Designing a minibinder against a bacterial ChrR-like cupin domain-containing protein

The chemical problem on this bacterial ChrR-like cupin domain-containing protein was to fit a helical binder against a surface made largely of loops. Hydrophobic side chains lay among charged groups and exposed backbone, so a 67-residue minibinder had to cover the greasy parts while replacing the hydrogen bonds that the polar parts would otherwise make to water. All structures and effects on binding described here were computed, and none should be taken as a laboratory result.

Target sequence: MTRQPFVAWAIGAALLAALATSWAQTADHRMISPADLKWADVPSLPPGAKLAVLEGPMSEAVPFTVRIRVPANYRIPSHWHPAVERVTVLSGTFHMGLGDKLDMQKSMPVTAGGMMILQAKTPHFAWTQEETVVQLHGTGPWGVTYVNPADDPRSK

Starting binder: SREEEIAEEFANLVMTAARPGDAEAVQRLARLVKEGGPESEMRAAFEATSPNTRRNLIKLYEQIASR

Each step changed binder residues in the template, meaning the best design up to that point, and was judged against it.

1. Tyr61Val was predicted to destabilize the complex severely. The tyrosine ring had rested against target Leu15 and Leu19, and the variant could not be placed reliably. Valine was probably too short to fill that hydrophobic space.

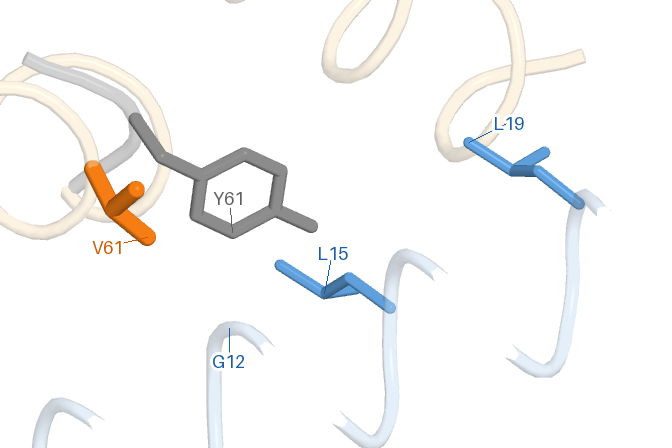
Tyr61Val beside target Gly12, Leu15 and Leu19, with the old side chain gray, the new one orange and target residues blue. The close-ups each come from a single predicted structure, whose polar contacts are dashed; the description keeps to bonds found in a majority of the models.

2. Thr16Ala with Gln63Glu was strongly destabilizing in the prediction. Binder Thr16 had touched target Val42 and made a backbone hydrogen bond to Ser44, while binder Gln63 lay against target Ala40. No dependable binding geometry remained to show which change mattered.

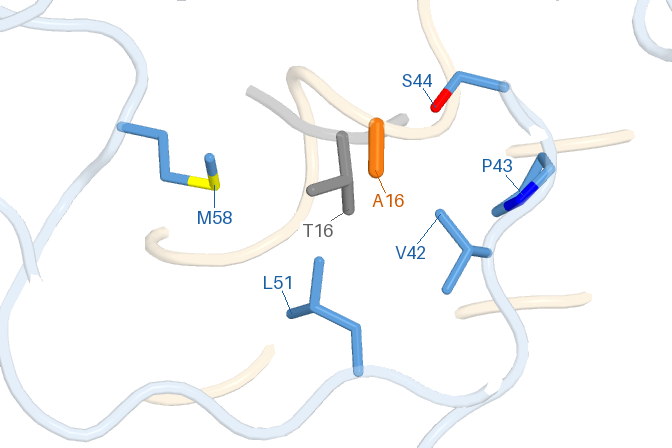
Thr16Ala near target Val42, Pro43 and Ser44.

3. Thr16Asp and Gly37Val were also predicted to destabilize the complex greatly, leaving its arrangement uncertain. Aspartate would have brought a charge beside hydrophobic target Val42. Binder Gly37 had only grazed target Ala20, but valine may have strained its loop.

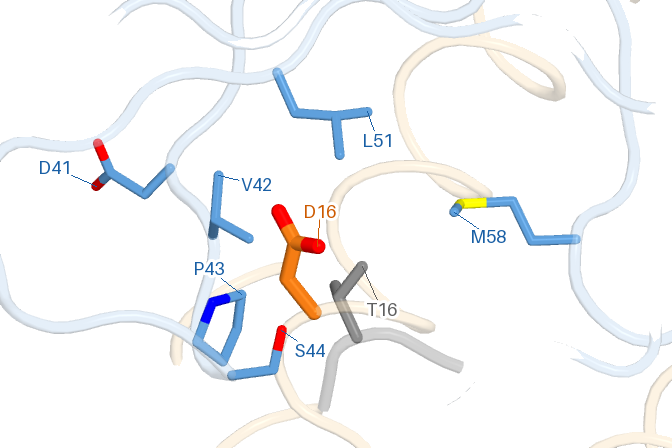
Thr16Asp, overlaid on the earlier pose, near target Asp41, Val42 and Ser44.

4. Glu8Arg with Met42Ile was predicted to stabilize the complex, and both entered the template. The glutamate had scarcely reached target Gln25, whereas arginine lay against target Trp23, an aromatic partner suited to its flat, positive group. Isoleucine loosened the methionine's contact with target Ala20. Elsewhere, binder Met15 gained target Met58, and binder Lys34 replaced Arg31 in a salt bridge to target Glu60. The benefit could not be assigned to either change alone.

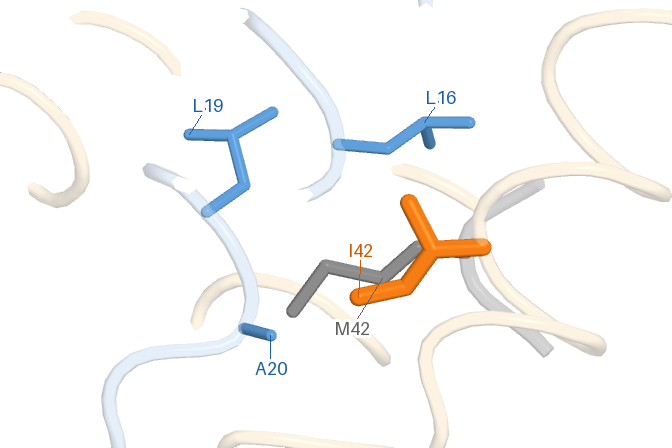
Met42Ile beside target Leu16, Leu19 and Ala20.

5. Asn12Gln and Ala17Ser brought a large predicted destabilization. The asparagine had fitted against target Val53 and Pro57, and the alanine against target Pro43. The variant had no trustworthy docking, perhaps because these nonpolar patches could not accommodate a longer amide or an added hydroxyl.

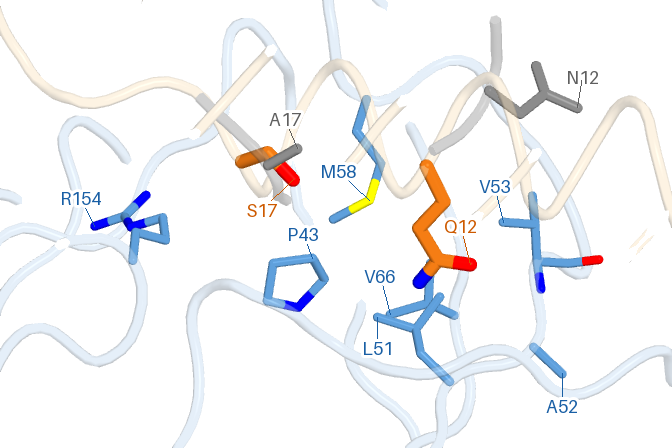
Asn12Gln and Ala17Ser, overlaid on the earlier pose, near target Pro43, Val53 and Met58.

6. Arg19Leu stabilized the modelled complex and was carried forward. Both side chains lay against target Arg154 and Ser155, so leucine plausibly preserved the packing while removing a positive charge beside another. Binder Glu4 also gained a hydrogen bond to target Thr21.

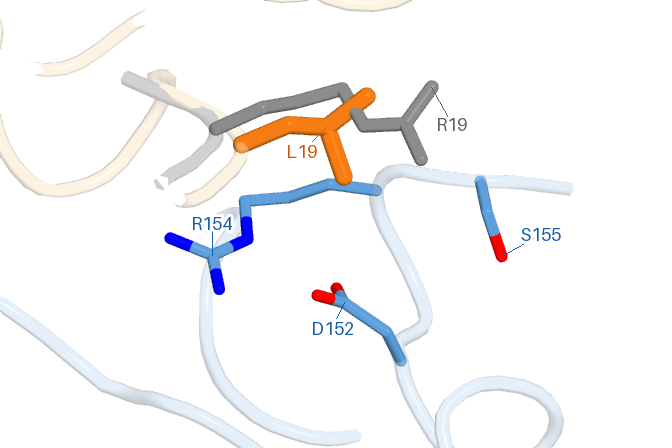
Arg19Leu beside target Asp152, Arg154 and Ser155.

7. Thr16Ala and Gln63Glu, repeated on this template, were predicted to destabilize the complex sharply. Alanine kept the backbone bond to target Ser44 but lost Val42. Glutamate retained the glutamine's contacts with target Ala40 and Asp41, but set its negative charge close to that aspartate, a likely source of repulsion.

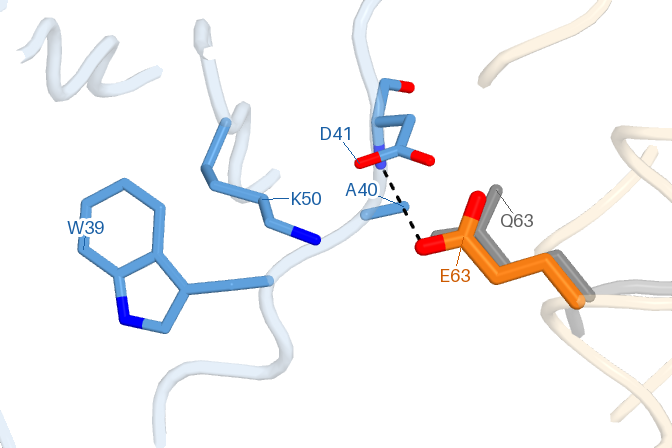
Gln63Glu near target Trp39, Ala40 and Asp41.

8. Phe10His with Gln27Phe greatly destabilized the computed complex. The new phenylalanine kept target Pro141 and added Ser59, but binder Leu13 and Ala17 lost their packing against target Val53 and Pro43, respectively. Neither residue at binder position 10 held a lasting target contact, so histidine may have disturbed the binder's own packing.

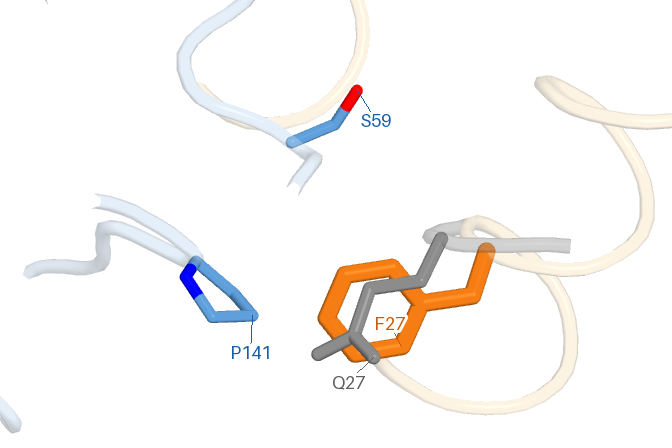
Gln27Phe with target Ser59 and Pro141.

9. For Glu35Arg with Gln63Arg, the prediction was a much less stable complex. Binder Arg63 formed a salt bridge to target Asp41 but gave up the glutamine's packing and its hydrogen bond to the backbone, possibly a poor exchange. Binder position 35 lost only a glancing contact with target Ser22, although neighbouring binder Lys34 lost its salt bridge to target Glu60.

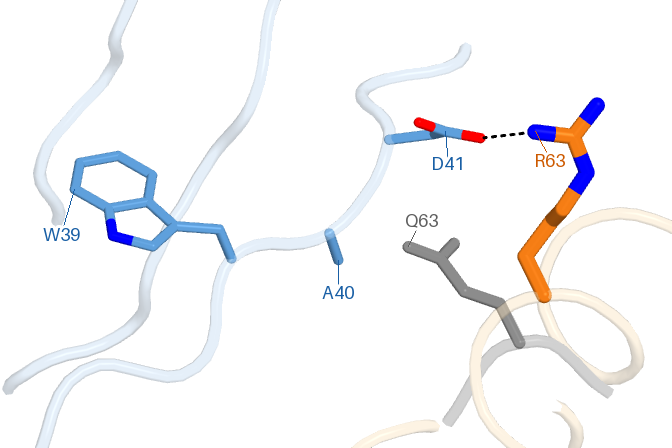
Gln63Arg near target Trp39, Ala40 and Asp41.

10. Glu39Arg and Glu62Ile left predicted stability essentially unchanged and were not kept. Binder position 39 shifted from target Leu16 to Ala17, and binder position 62 lost a faint contact with target Val7. Neither acidic group appeared important to the interface.

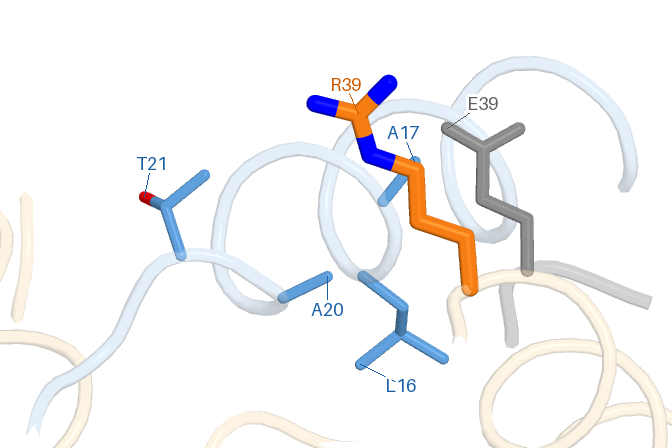
Glu39Arg beside target Leu16, Ala17 and Ala20.

11. Glu4Leu with Ala30Gln was predicted to destabilize the complex heavily. Leucine could not keep the hydrogen bond to target Thr21, and binder Gln63 lost its packing against target Asp41. Yet the new glutamine reached target Pro57 and bonded to Ser59, so the contacts did not readily explain so large a loss.

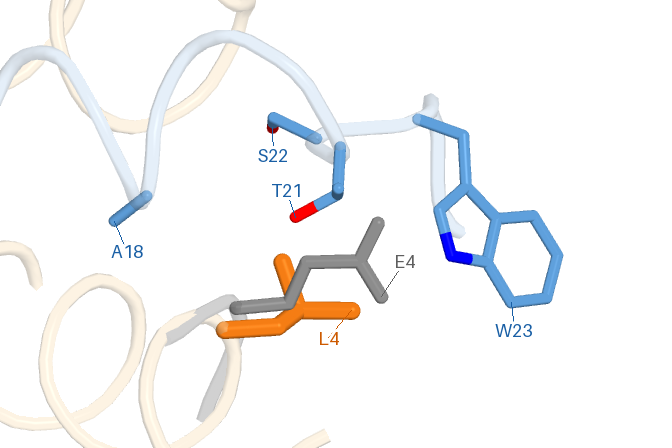
Glu4Leu near target Thr21, Ser22 and Trp23.

12. Thr16Ala paired with Val33Ile destabilized the predicted complex. Alanine again held target Ser44 through the backbone and let go of Val42, while isoleucine merely brushed target Leu16, Leu19 and Trp23. New packing elsewhere, including binder Leu13 against target Leu51, apparently did not compensate.

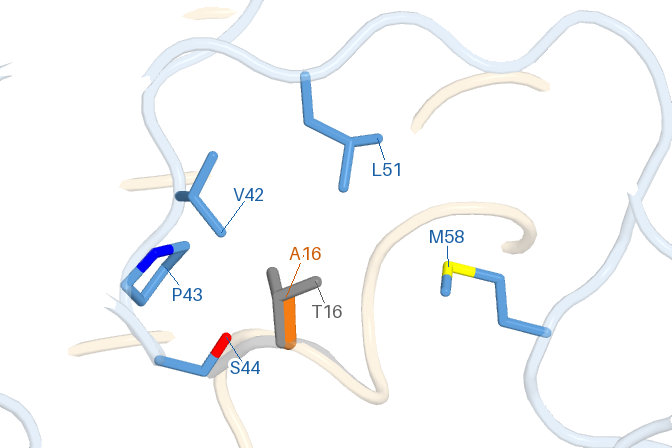
Thr16Ala with target Val42, Ser44 and Leu51.

13. Glu4Val and Asn52Lys were predicted to be about neutral, and the template stood. Valine traded the hydrogen bond to target Thr21 for packing against Ala18, while lysine stayed on target Ser155 and added a bond to its backbone. Either the lost bond mattered little or the gains offset it.

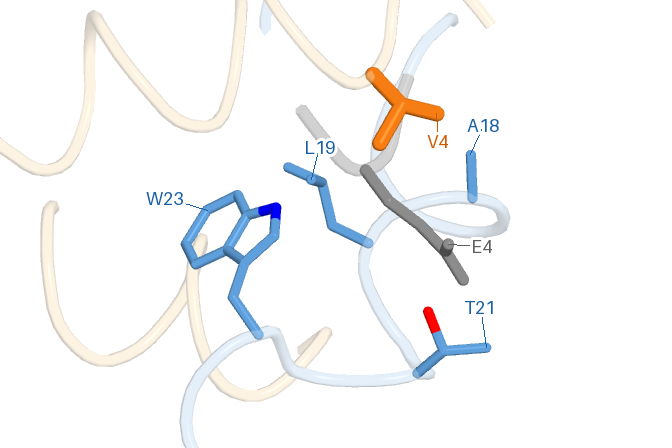
Glu4Val near target Ala18, Thr21 and Trp23.

14. Val14Ala with Asn56His was predicted to stabilize the complex, giving a new template. Histidine preserved the asparagine's packing and backbone hydrogen bond at target Arg154, and also reached target Pro43. A ring able both to pack and to donate a hydrogen bond seemed to suit this gap. Binder position 14 had no persistent target contact before or after, but an indirect contribution could not be excluded.

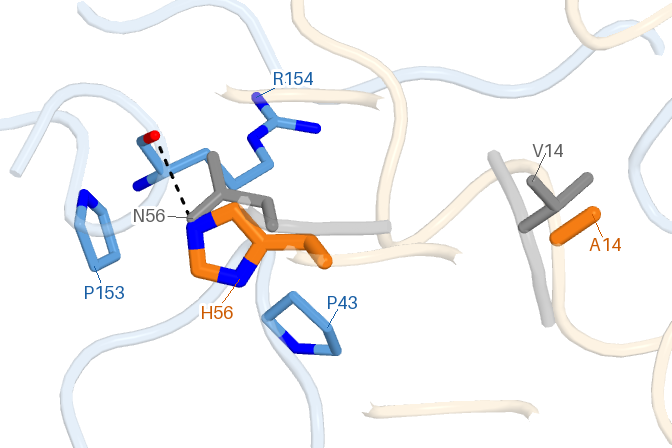
Asn56His and Val14Ala with target Pro43, Pro153 and Arg154.

15. Asn52Ser and Ile58Met made little difference to computed stability and were not adopted. The shorter serine lost target Ser155 and only skimmed Arg154, suggesting a tolerant position. Neither side chain at binder position 58 engaged the target consistently.

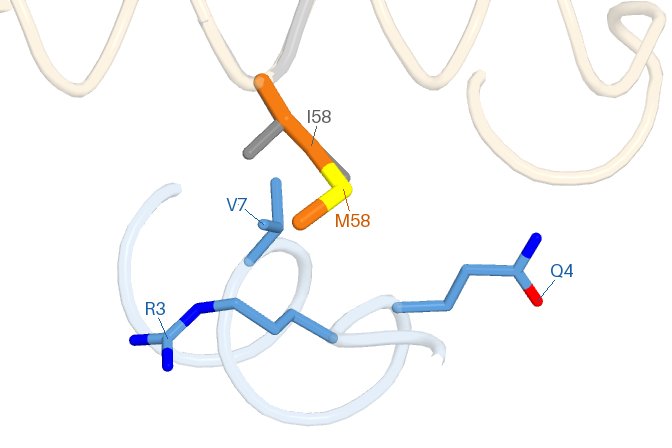
Ile58Met, with the old binder overlaid on the new pose, near target Arg3, Gln4 and Val7.

16. Ala11Pro with Ala18Ser was predicted to destabilize the complex. Local contacts survived, including the backbone bond from binder position 18 to target Arg154. However, binder Glu9 lost its salt bridge to target Lys38, and binder Met15 lost target Met58. Proline, which lacks a backbone amide hydrogen, may have distorted the first helix, on which both binder residues sat.

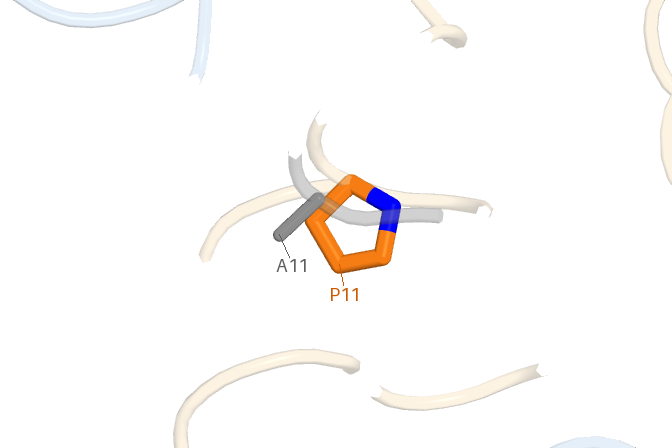
Ala11Pro, with no target residue near enough to draw.

17. Met15Asp and Arg67Ala caused a severe predicted destabilization, with no reliable placement of the binder. The methionine had covered target Met58 and Ser59, where a short carboxylate would probably be costly to bury. Alanine also removed the terminal arginine, which had bonded to the backbone of target Trp39.

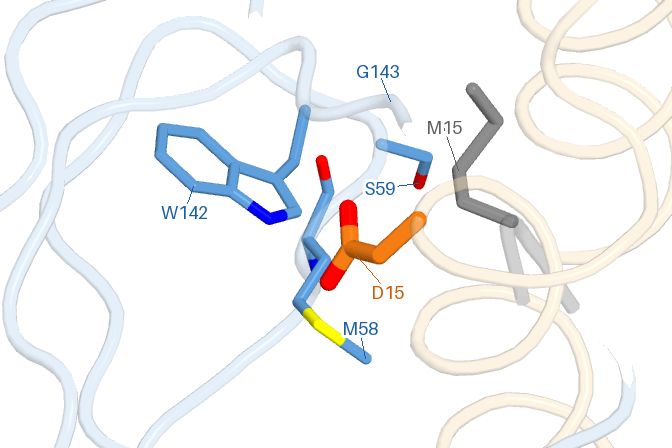
Met15Asp, overlaid on the earlier pose, near target Met58, Ser59 and Trp142.

18. With Ala11Tyr and Gln63Asn, predicted stability hardly moved, and the template was retained. Tyrosine settled against target Pro57, which alanine had only grazed. Asparagine lost target Ala40 but kept the hydrogen bonds to Asp41, suggesting that the neutral amide mattered more than its reach. Binder Thr16 also slipped off target Val42, so losing that contact did not always bring a net penalty.

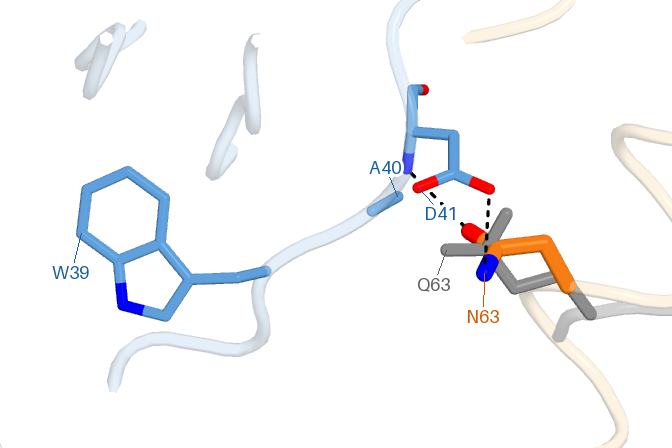
Gln63Asn near target Trp39, Ala40 and Asp41.

19. Thr16Ala with His56Asp destabilized the complex in the model. Alanine once more lost target Val42. Aspartate stayed against target Pro43 but, despite its complementary charge, lost both packing and hydrogen bonding at target Arg154, perhaps because a carboxylate cannot donate to a backbone carbonyl.

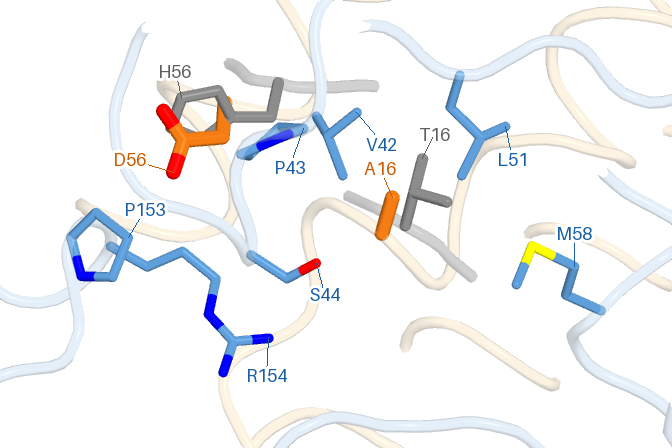
Thr16Ala and His56Asp with target Val42, Pro43, Ser44 and Arg154.

The best design was the template from step 14, carrying Glu8Arg, Val14Ala, Arg19Leu, Met42Ile and Asn56His. Its complex was confidently modelled and predicted to be far more stable than the starting one.

Final binder: SREEEIAREFANLAMTAALPGDAEAVQRLARLVKEGGPESEIRAAFEATSPNTRRHLIKLYEQIASR

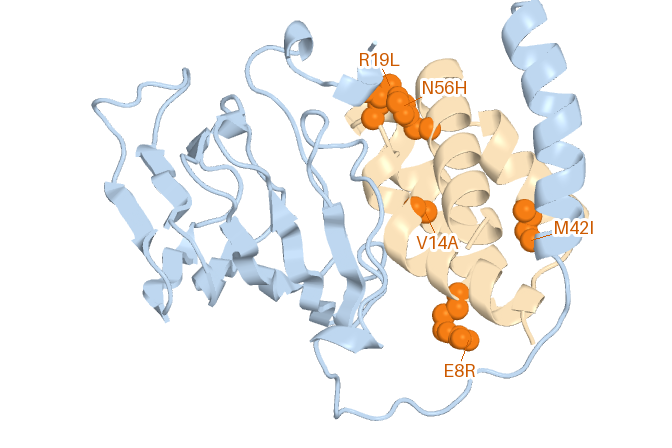
The final complex, with the target pale blue, the binder pale orange and side chains that differ from the start as orange spheres.

The predictions favored an unbroken first helix, with binder Asn12 and Leu13 against target Val53, binder Met15 over target Met58, binder Thr16 at target Val42 and Ser44, and glutamates facing target Lys38. Beside target Arg154, they favored leucine over arginine at binder position 19, the only gain traced to a single change, and a hydrogen-bond donor such as histidine at 56. They also favored a neutral amide at binder position 63, facing target Asp41, and the bulk of tyrosine at binder position 61. The features to avoid were proline within the first helix, aspartate at binder positions 15 or 56, alanine or aspartate at 16, and either charge at 63, although each was tested only alongside another change.